# Fitting a nanobody to a mixed surface on a diguanylate cyclase

How do you grip a surface where greasy and polar groups sit side by side? This site on a Mycolicibacterium diguanylate cyclase mixes leucines, a valine and a phenylalanine with threonines and acidic residues. A binder has to cover the hydrophobic side chains without stranding polar groups that would otherwise bond to water.

The target sequence, possibly one domain of the protein: MTLLHGLTALPVLEWMDVPVLGLARDGTIVFANWAFADMLGHTPELVLTLTYPEIFGPVTDGRSPIAAMQDNADHVVQLAHLDGTAVQAKVGGTLVVAEDELALTSFDDITEQFWVEEL

The starting nanobody: QVQLQESGGGLVQPGGSLRLSCAASGSTLIPDRMGWYRQPPGKQREWVATIVIAGLSNYADSVKGRFAISRDNAKNTVYLQMNDLKPEDTAVYYCNAILNLRRSWGQGTQVTVSS

This is the structural model for those sequences.
Amino acid sequence: MTLLHGLTALPVLEWMDVPVLGLARDGTIVFANWAFADMLGHTPELVLTLTYPEIFGPVTDGRSPIAAMQDNADHVVQLAHLDGTAVQAKVGGTLVVAEDELALTSFDDITEQFWVEEL
Amino acid sequence: QVQLQESGGGLVQPGGSLRLSCAASGSTLIPDRMGWYRQPPGKQREWVATIVIAGLSNYADSVKGRFAISRDNAKNTVYLQMNDLKPEDTAVYYCNAILNLRRSWGQGTQVTVSS
Repeated sequence: MTLLHGLTALPVLEWMDVPVLGLARDGTIVFANWAFADMLGHTPELVLTLTYPEIFGPVTDGRSPIAAMQDNADHVVQLAHLDGTAVQAKVGGTLVVAEDELALTSFDDITEQFWVEEL
Repeated sequence: QVQLQESGGGLVQPGGSLRLSCAASGSTLIPDRMGWYRQPPGKQREWVATIVIAGLSNYADSVKGRFAISRDNAKNTVYLQMNDLKPEDTAVYYCNAILNLRRSWGQGTQVTVSS
């Protein structure tokens, strides 16, 4: 009995309007839905070729990517857009599933709100 | 669910070439993502290269320009062509596949680059 019931939920994750990224324990990207990819100007297939540092920047403190996502819950992180600009996204909850081999994290793109507040 | 079998490892001199193969079986579905990782002696496993169904690929900086990943979807096999090998490329190379959020690993194949 794996996390999935979860295989039946995969189409729901793919179609959701909420950006969702799936990470393995070592930061490998195992899933990205259309909302996540669109936020960064990518497609889901292109996101699957990227590394954690290519999206989130260099790892500077030795934390695992999953631990970093858990620590950043409700905080704003900067993500790299395809066009070279930064996306400001509030990190939602991180669900760690399936023998600690997968973390699903949601995001809320607040880039427009971020720049308006700086005016 | 997906079983992965690597082949093509071995001993090679610096500047030499090897081609690794990884055959996927156990599923009729083509994995969404396949790739190569390596574990150098005494170090953690590190990512090397990724290829997706459509043929888009990406590489670790340390291997760009020297390694080429490709896949044959009809044979459900991924390849890693390794050129201009250096002693720091010495590692156990692991094939990896992602299908339906599940990640599968091969048994690994040893690559040793030494005089």

Numbering runs sequentially along each chain and follows no antibody scheme. All structures and effects here are computed, and no experiment backs them up.

At the start, the nanobody's CDR2 loop lies against the target's helical stretch from E45 to T49, while CDR3 reaches strand residues A24, V30 and F31. Framework residue Y37 hydrogen-bonds to target T28, and framework W47 rests on target T51. Each design alters the running best, and its substitutions carry forward only if it takes that place.

## Design 1: S57G and I98P

With S57G and I98P, predicted binding is far weaker. In the starting nanobody, S57 in CDR2 only grazes target T49, and I98 in CDR3 packs against target V30. The variant has no reliable placement on the target. Glycine loosens a backbone and proline removes its NH, so either could disturb a loop.

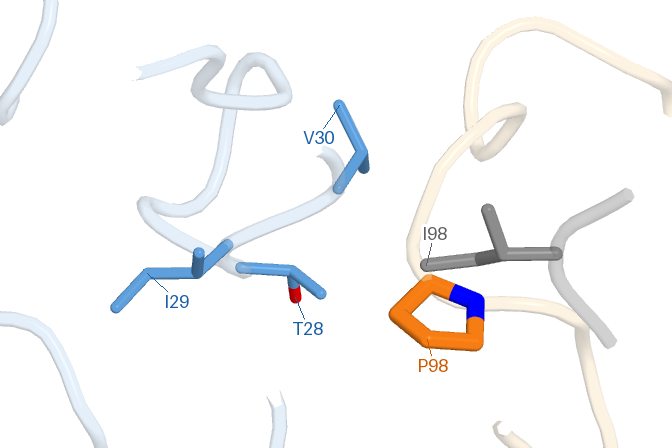
I98P overlaid on the earlier pose near target T28, I29 and V30, with the old side chain gray, the new one orange and target residues blue. Throughout, dashed lines are the polar contacts of just the one model drawn; the discussion ignores those that don't recur across predictions.

## Design 2: R33Y and N100F

R33Y with N100F ranks far lower. The binder's R33, in CDR1, hydrogen-bonds to the backbone of target L48, and N100, in CDR3, lies against target L7. No credible complex emerges with the two aromatic rings. Tyrosine may miss the backbone that arginine reaches, but the pairing hides each substitution's share.

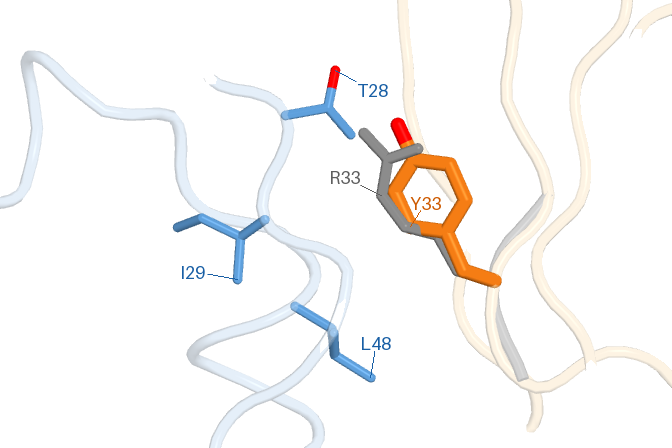
R33Y overlaid on the earlier pose, with target T28, I29 and L48.

## Design 3: I53T and S57T

The predicted effect of I53T and S57T is positive. Both sit at the interface's edge in CDR2, with position 53 brushing target E45 and position 57 brushing target T49, before and after. The contacts do not explain the gain, though threonine may suit these polar surroundings. The pair enters the running best.

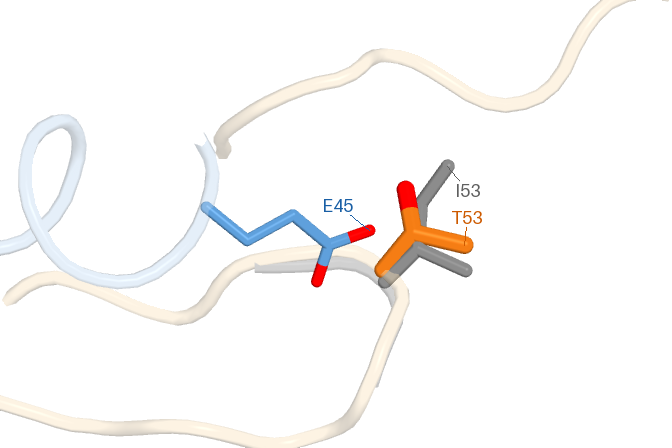
I53T beside target E45.

## Design 4: I98M and N100Y

Together, I98M and N100Y are predicted to impair binding severely. In the running best, I98 sits on target V30 and N100 only skims target L10. The variant cannot be placed with confidence. A longer, unbranched methionine or a bulky tyrosine might each crowd CDR3.

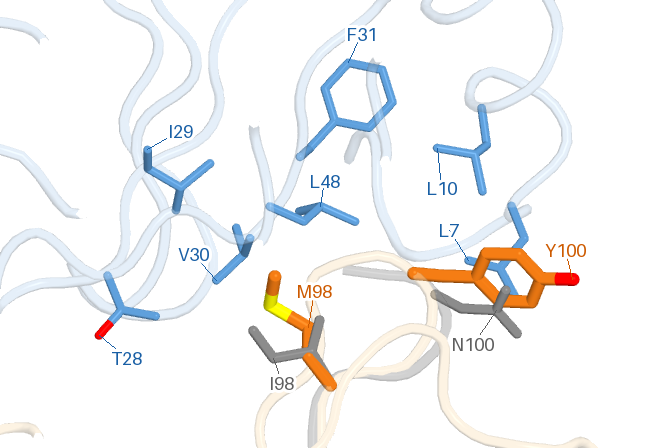
I98M and N100Y on the earlier pose, near target L7, L10, V30 and F31.

## Design 5: L56G and N58A

The combination of L56G and N58A is far inferior by the score. In CDR2, L56 covers target L46, while N58 packs on target T49 and hydrogen-bonds to both its backbone and target E54. Glycine and alanine strip away the groups making those contacts, which plausibly explains why no dependable pose remains.

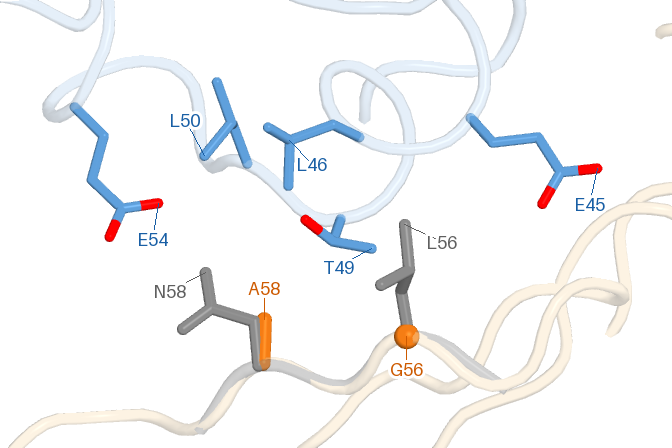
L56G and N58A on the earlier pose, with target E45, L46, T49 and E54.

## Design 6: I98R

On its own, I98R has a strongly negative predicted effect. Isoleucine gives target V30 a compact hydrophobic partner, whereas arginine brings a long chain and a charge that is costly to bury. Its binding mode is unresolved, but the result suggests that this spot needs something small and nonpolar.

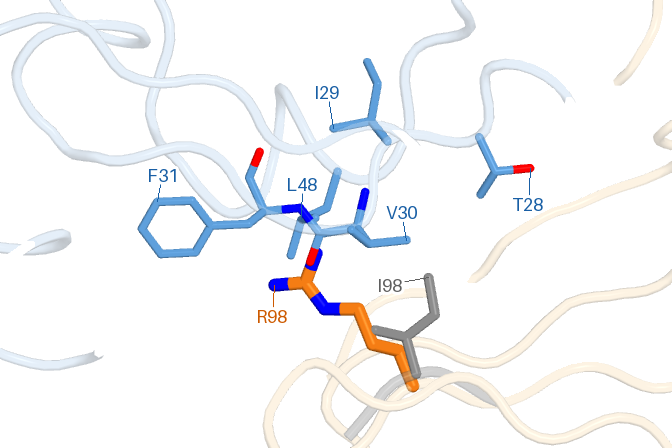
I98R overlaid on the earlier pose, near target I29, V30 and F31.

## Design 7: L56M

L56M ranks lower than the running best. Leucine packs against target L46, and methionine keeps that contact while also reaching target E45. Touching more is not necessarily fitting better: the flexible methionine may pay more to settle into place than leucine does.

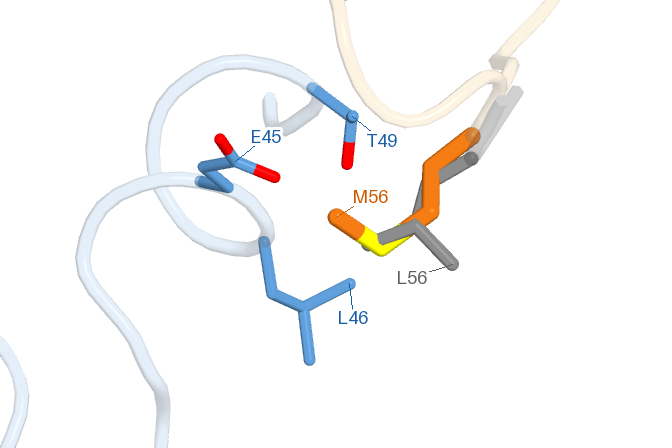
L56M with target E45, L46 and T49.

## Design 8: R33D and L101R

Predicted binding is much weaker with R33D and L101R. The binder's L101, in CDR3, nestles among target L4, L10, F31 and L102, an unwelcoming place for a charge. Aspartate at 33 cannot donate arginine's hydrogen bond to the backbone of target L48. Either could explain the lack of a convincing pose.

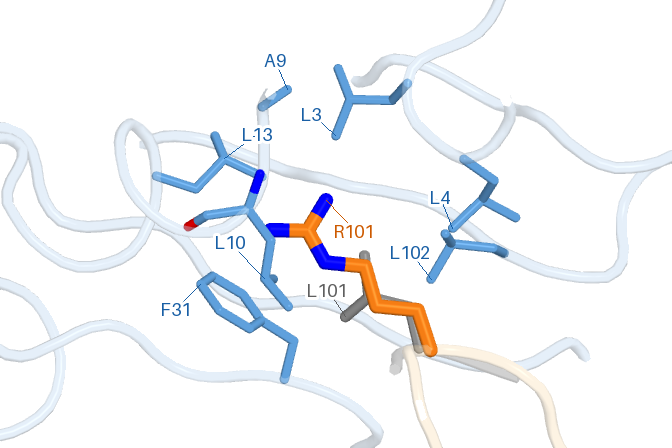
L101R on the earlier pose, among target L4, L10, F31 and L102.

## Design 9: T53V and L56F

T53V plus L56F ranks well below the running best, with no trustworthy complex. The binder's T53 only brushes target E45, and valine keeps its shape while dropping the hydroxyl. Phenylalanine replaces the leucine on target L46 with a broad, rigid ring. A poor fit there seems the likelier cause, though neither is tested alone.

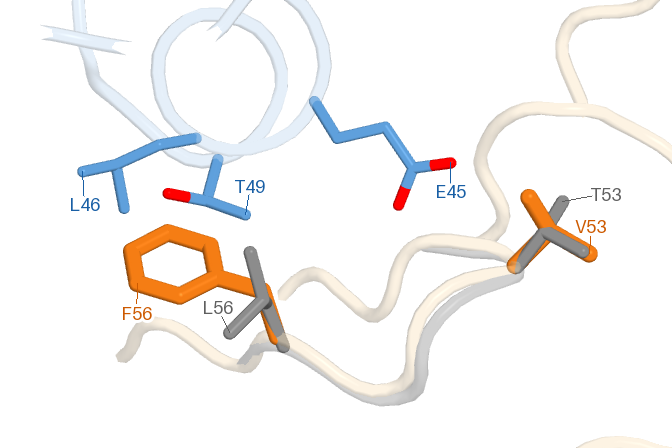
T53V and L56F on the earlier pose, with target E45, L46 and T49.

## Design 10: N58D and R102H

The predicted effect of N58D with R102H is sharply negative. The binder's R102, in CDR3, has no lasting target contact, while N58 bonds to target E54 and the backbone of T49. Aspartate loses the amide's hydrogen-bond donor and would face E54 with a like charge. That points toward position 58, although the uncertain pose cannot confirm it.

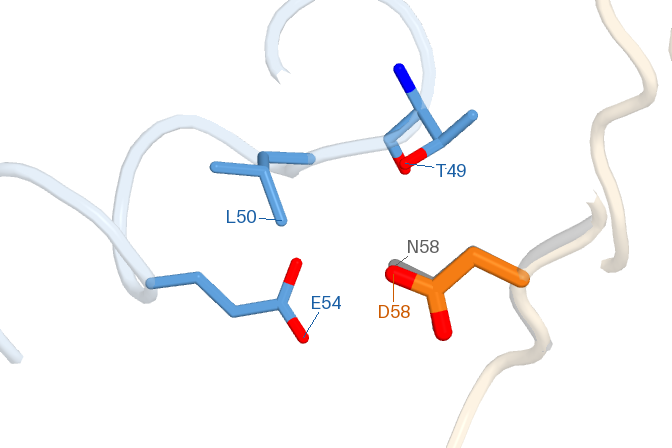
N58D on the earlier pose, beside target T49, L50 and E54.

## Design 11: L56N

L56N alone is predicted to impair binding greatly. Asparagine is roughly leucine's size, but offers target L46 a polar amide in place of methyl groups. No well-defined complex results, suggesting that this contact depends on hydrophobic character.

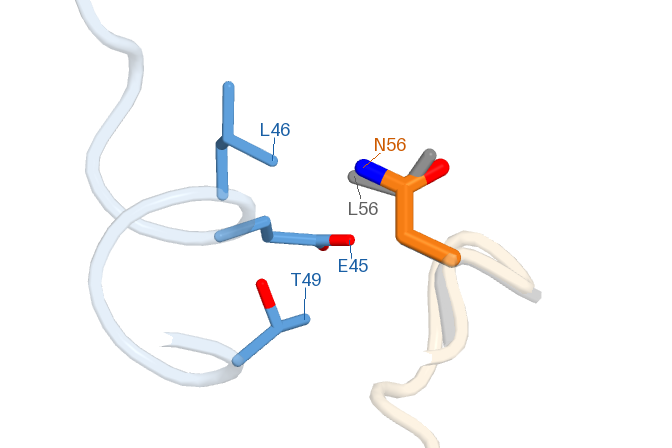
L56N overlaid on the earlier pose, near target E45, L46 and T49.

## Design 12: N100L and L101S

N100L and L101S together rank much lower, and the binder's placement becomes unreliable. Its N100 makes only glancing contact with target L10, whereas its L101 packs among target L4, L10, F31 and L102. A small, polar serine would leave that patch uncovered, and a leucine one position over apparently cannot compensate.

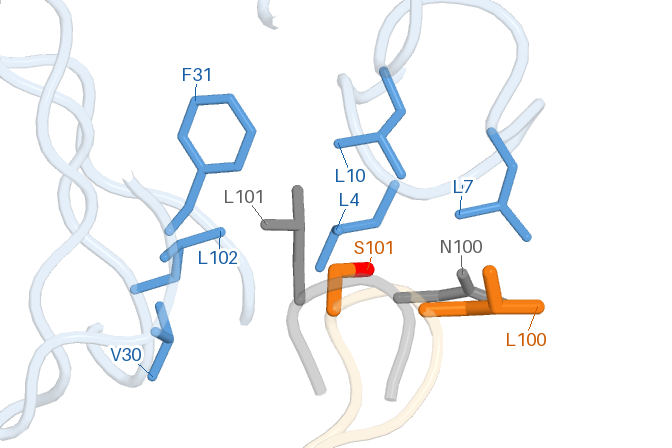
N100L and L101S on the earlier pose, near target L4, L10, F31 and L102.

## Design 13: D32E and I98V

With D32E and I98V, predicted binding is stronger. Position 32 in CDR1 just touches target L48 with either acid. Valine at 98 still packs on target V30, keeping isoleucine's branch next to the backbone with one carbon fewer. It may fit more easily, but the contacts do not show which substitution helps. Both join the running best.

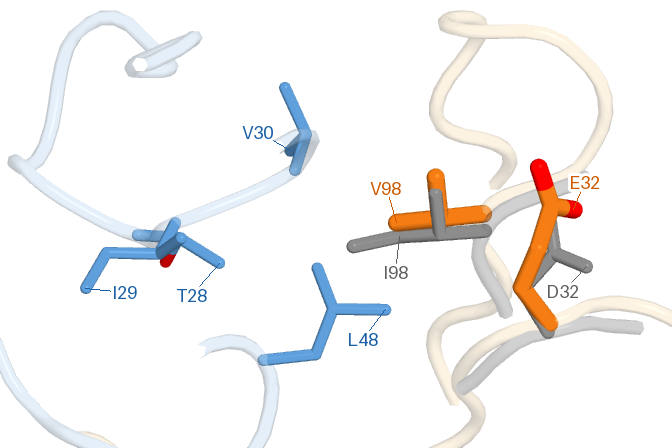
D32E and I98V with target T28, I29, V30 and L48.

## Design 14: R33G and N100I

By the score, R33G with N100I is far inferior. Glycine removes the side chain that bonds to the backbone of target L48, and isoleucine replaces the asparagine lying against target L7. No reliable pose appears. This fits a need for R33, although that residue is never replaced alone.

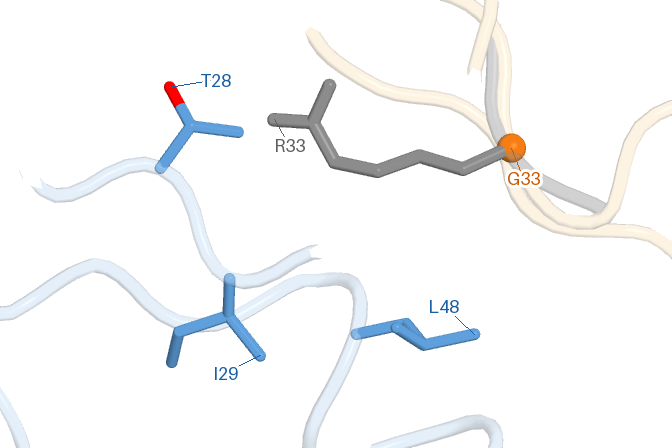
R33G on the earlier pose, with target T28, I29 and L48.

## Design 15: E32D and L56I

E32D and L56I have a large negative predicted effect, leaving the binding mode unclear. The binder's E32 only grazes target L48, and earlier running bests carried aspartate there. Suspicion therefore falls on position 56, where leucine now packs on target E45 and L46. Isoleucine is similarly greasy but branches closer to the backbone, so shape probably matters too.

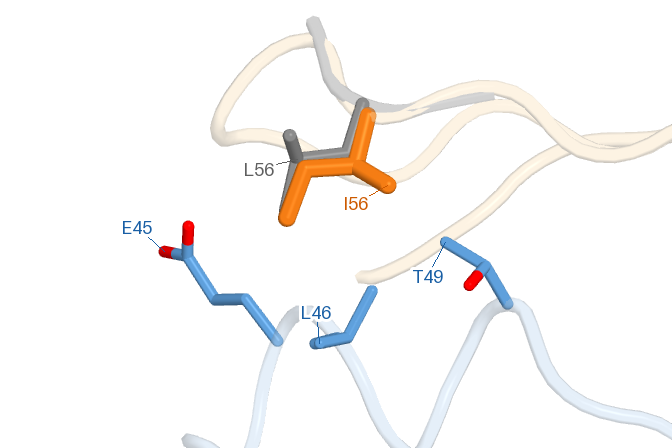
L56I on the earlier pose, beside target E45, L46 and T49.

## Design 16: L56R and N100Y

Predicted binding is far weaker with L56R and N100Y. The binder's L56 rests on target E45 and L46, and its N100 on target L7. Arginine could in principle pair with E45, but no credible complex supports that. Losing leucine's packing could be enough, and tyrosine's bulk may add to the cost.

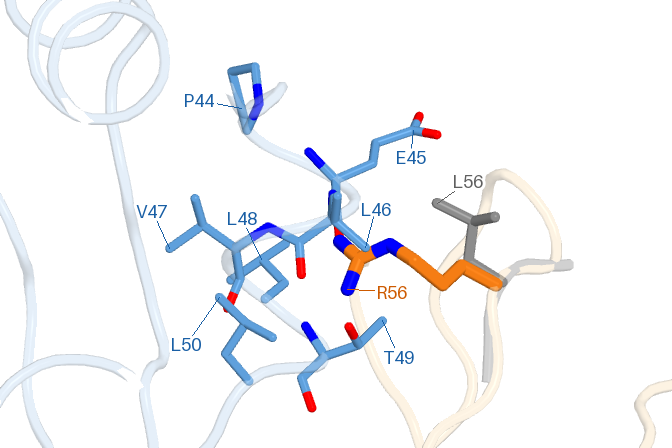
L56R on the earlier pose, near target E45, L46, L48 and T49.

## Design 17: R103Q

R103Q is predicted to improve binding. In CDR3, R103 packs on target A24 and V30, forms a salt bridge with target D26 and hydrogen-bonds to target T28. Glutamine gives up both polar bonds and packs against A24, T28 and V30. Exposed salt bridges often yield little because their partners must shed water, so a shorter, neutral side chain may settle here more cheaply. R103Q carries forward.

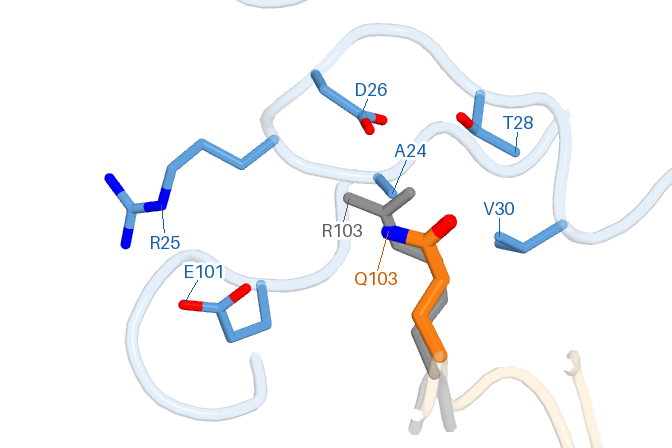
R103Q with target A24, D26, T28 and V30.

## Design 18: N100L

N100L ranks about level with the running best, which stays unchanged. Asparagine skims target L10, and leucine lightly touches both L7 and L10, apparently too little to help. This tolerance suggests that L101S drives the loss in design 12, although the surrounding sequence has since changed.

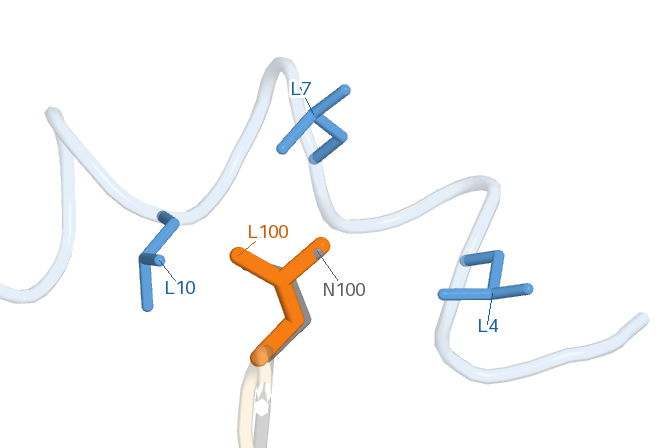
N100L near target L4, L7 and L10.

## The overall best and what the target wants

The overall best is design 17, which carries D32E, I53T, S57T, I98V and R103Q. It ranks far higher than the starting nanobody, and its predicted interface is moderately confident.

Its sequence: QVQLQESGGGLVQPGGSLRLSCAASGSTLIPERMGWYRQPPGKQREWVATIVTAGLTNYADSVKGRFAISRDNAKNTVYLQMNDLKPEDTAVYYCNAVLNLRQSWGQGTQVTVSS

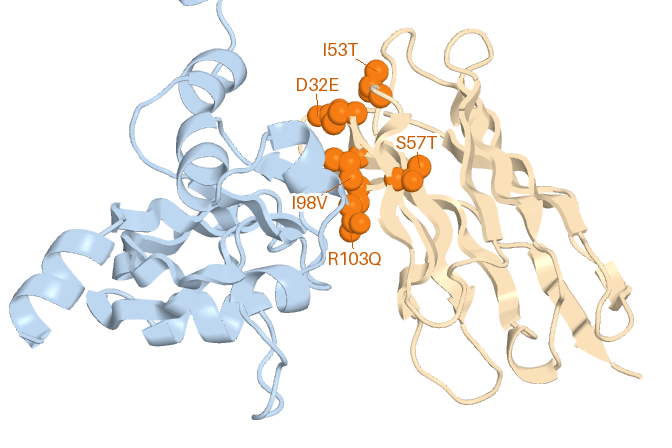
The whole final complex, with the target pale blue, the binder pale orange and side chains that differ from the start as orange spheres.

The predictions favor closely fitted hydrophobic side chains at three binder positions. Position 56 prefers leucine against target E45 and L46, with even methionine ranking lower. Position 98 suits valine or isoleucine on target V30. Position 101 appears to need a hydrophobe such as leucine among target L10, F31 and L102.

They also favor keeping the binder's hydrogen-bond donors: R33 for the backbone of target L48, and N58 for target T49 and E54, though that evidence comes from paired substitutions. At 103, neutral glutamine ranks above arginine despite the lost salt bridge. Binder Y37, W47, V52 and A54 also hold the modelled interface, but go untested.

At the edges, the predictions favor threonines at 53 and 57 as a pair, and glutamate at 32 alongside V98, while position 100 accepts asparagine or leucine. They argue against putting charged or polar groups on the hydrophobic contacts, enlarging those side chains, or removing the donors that meet the target's backbone.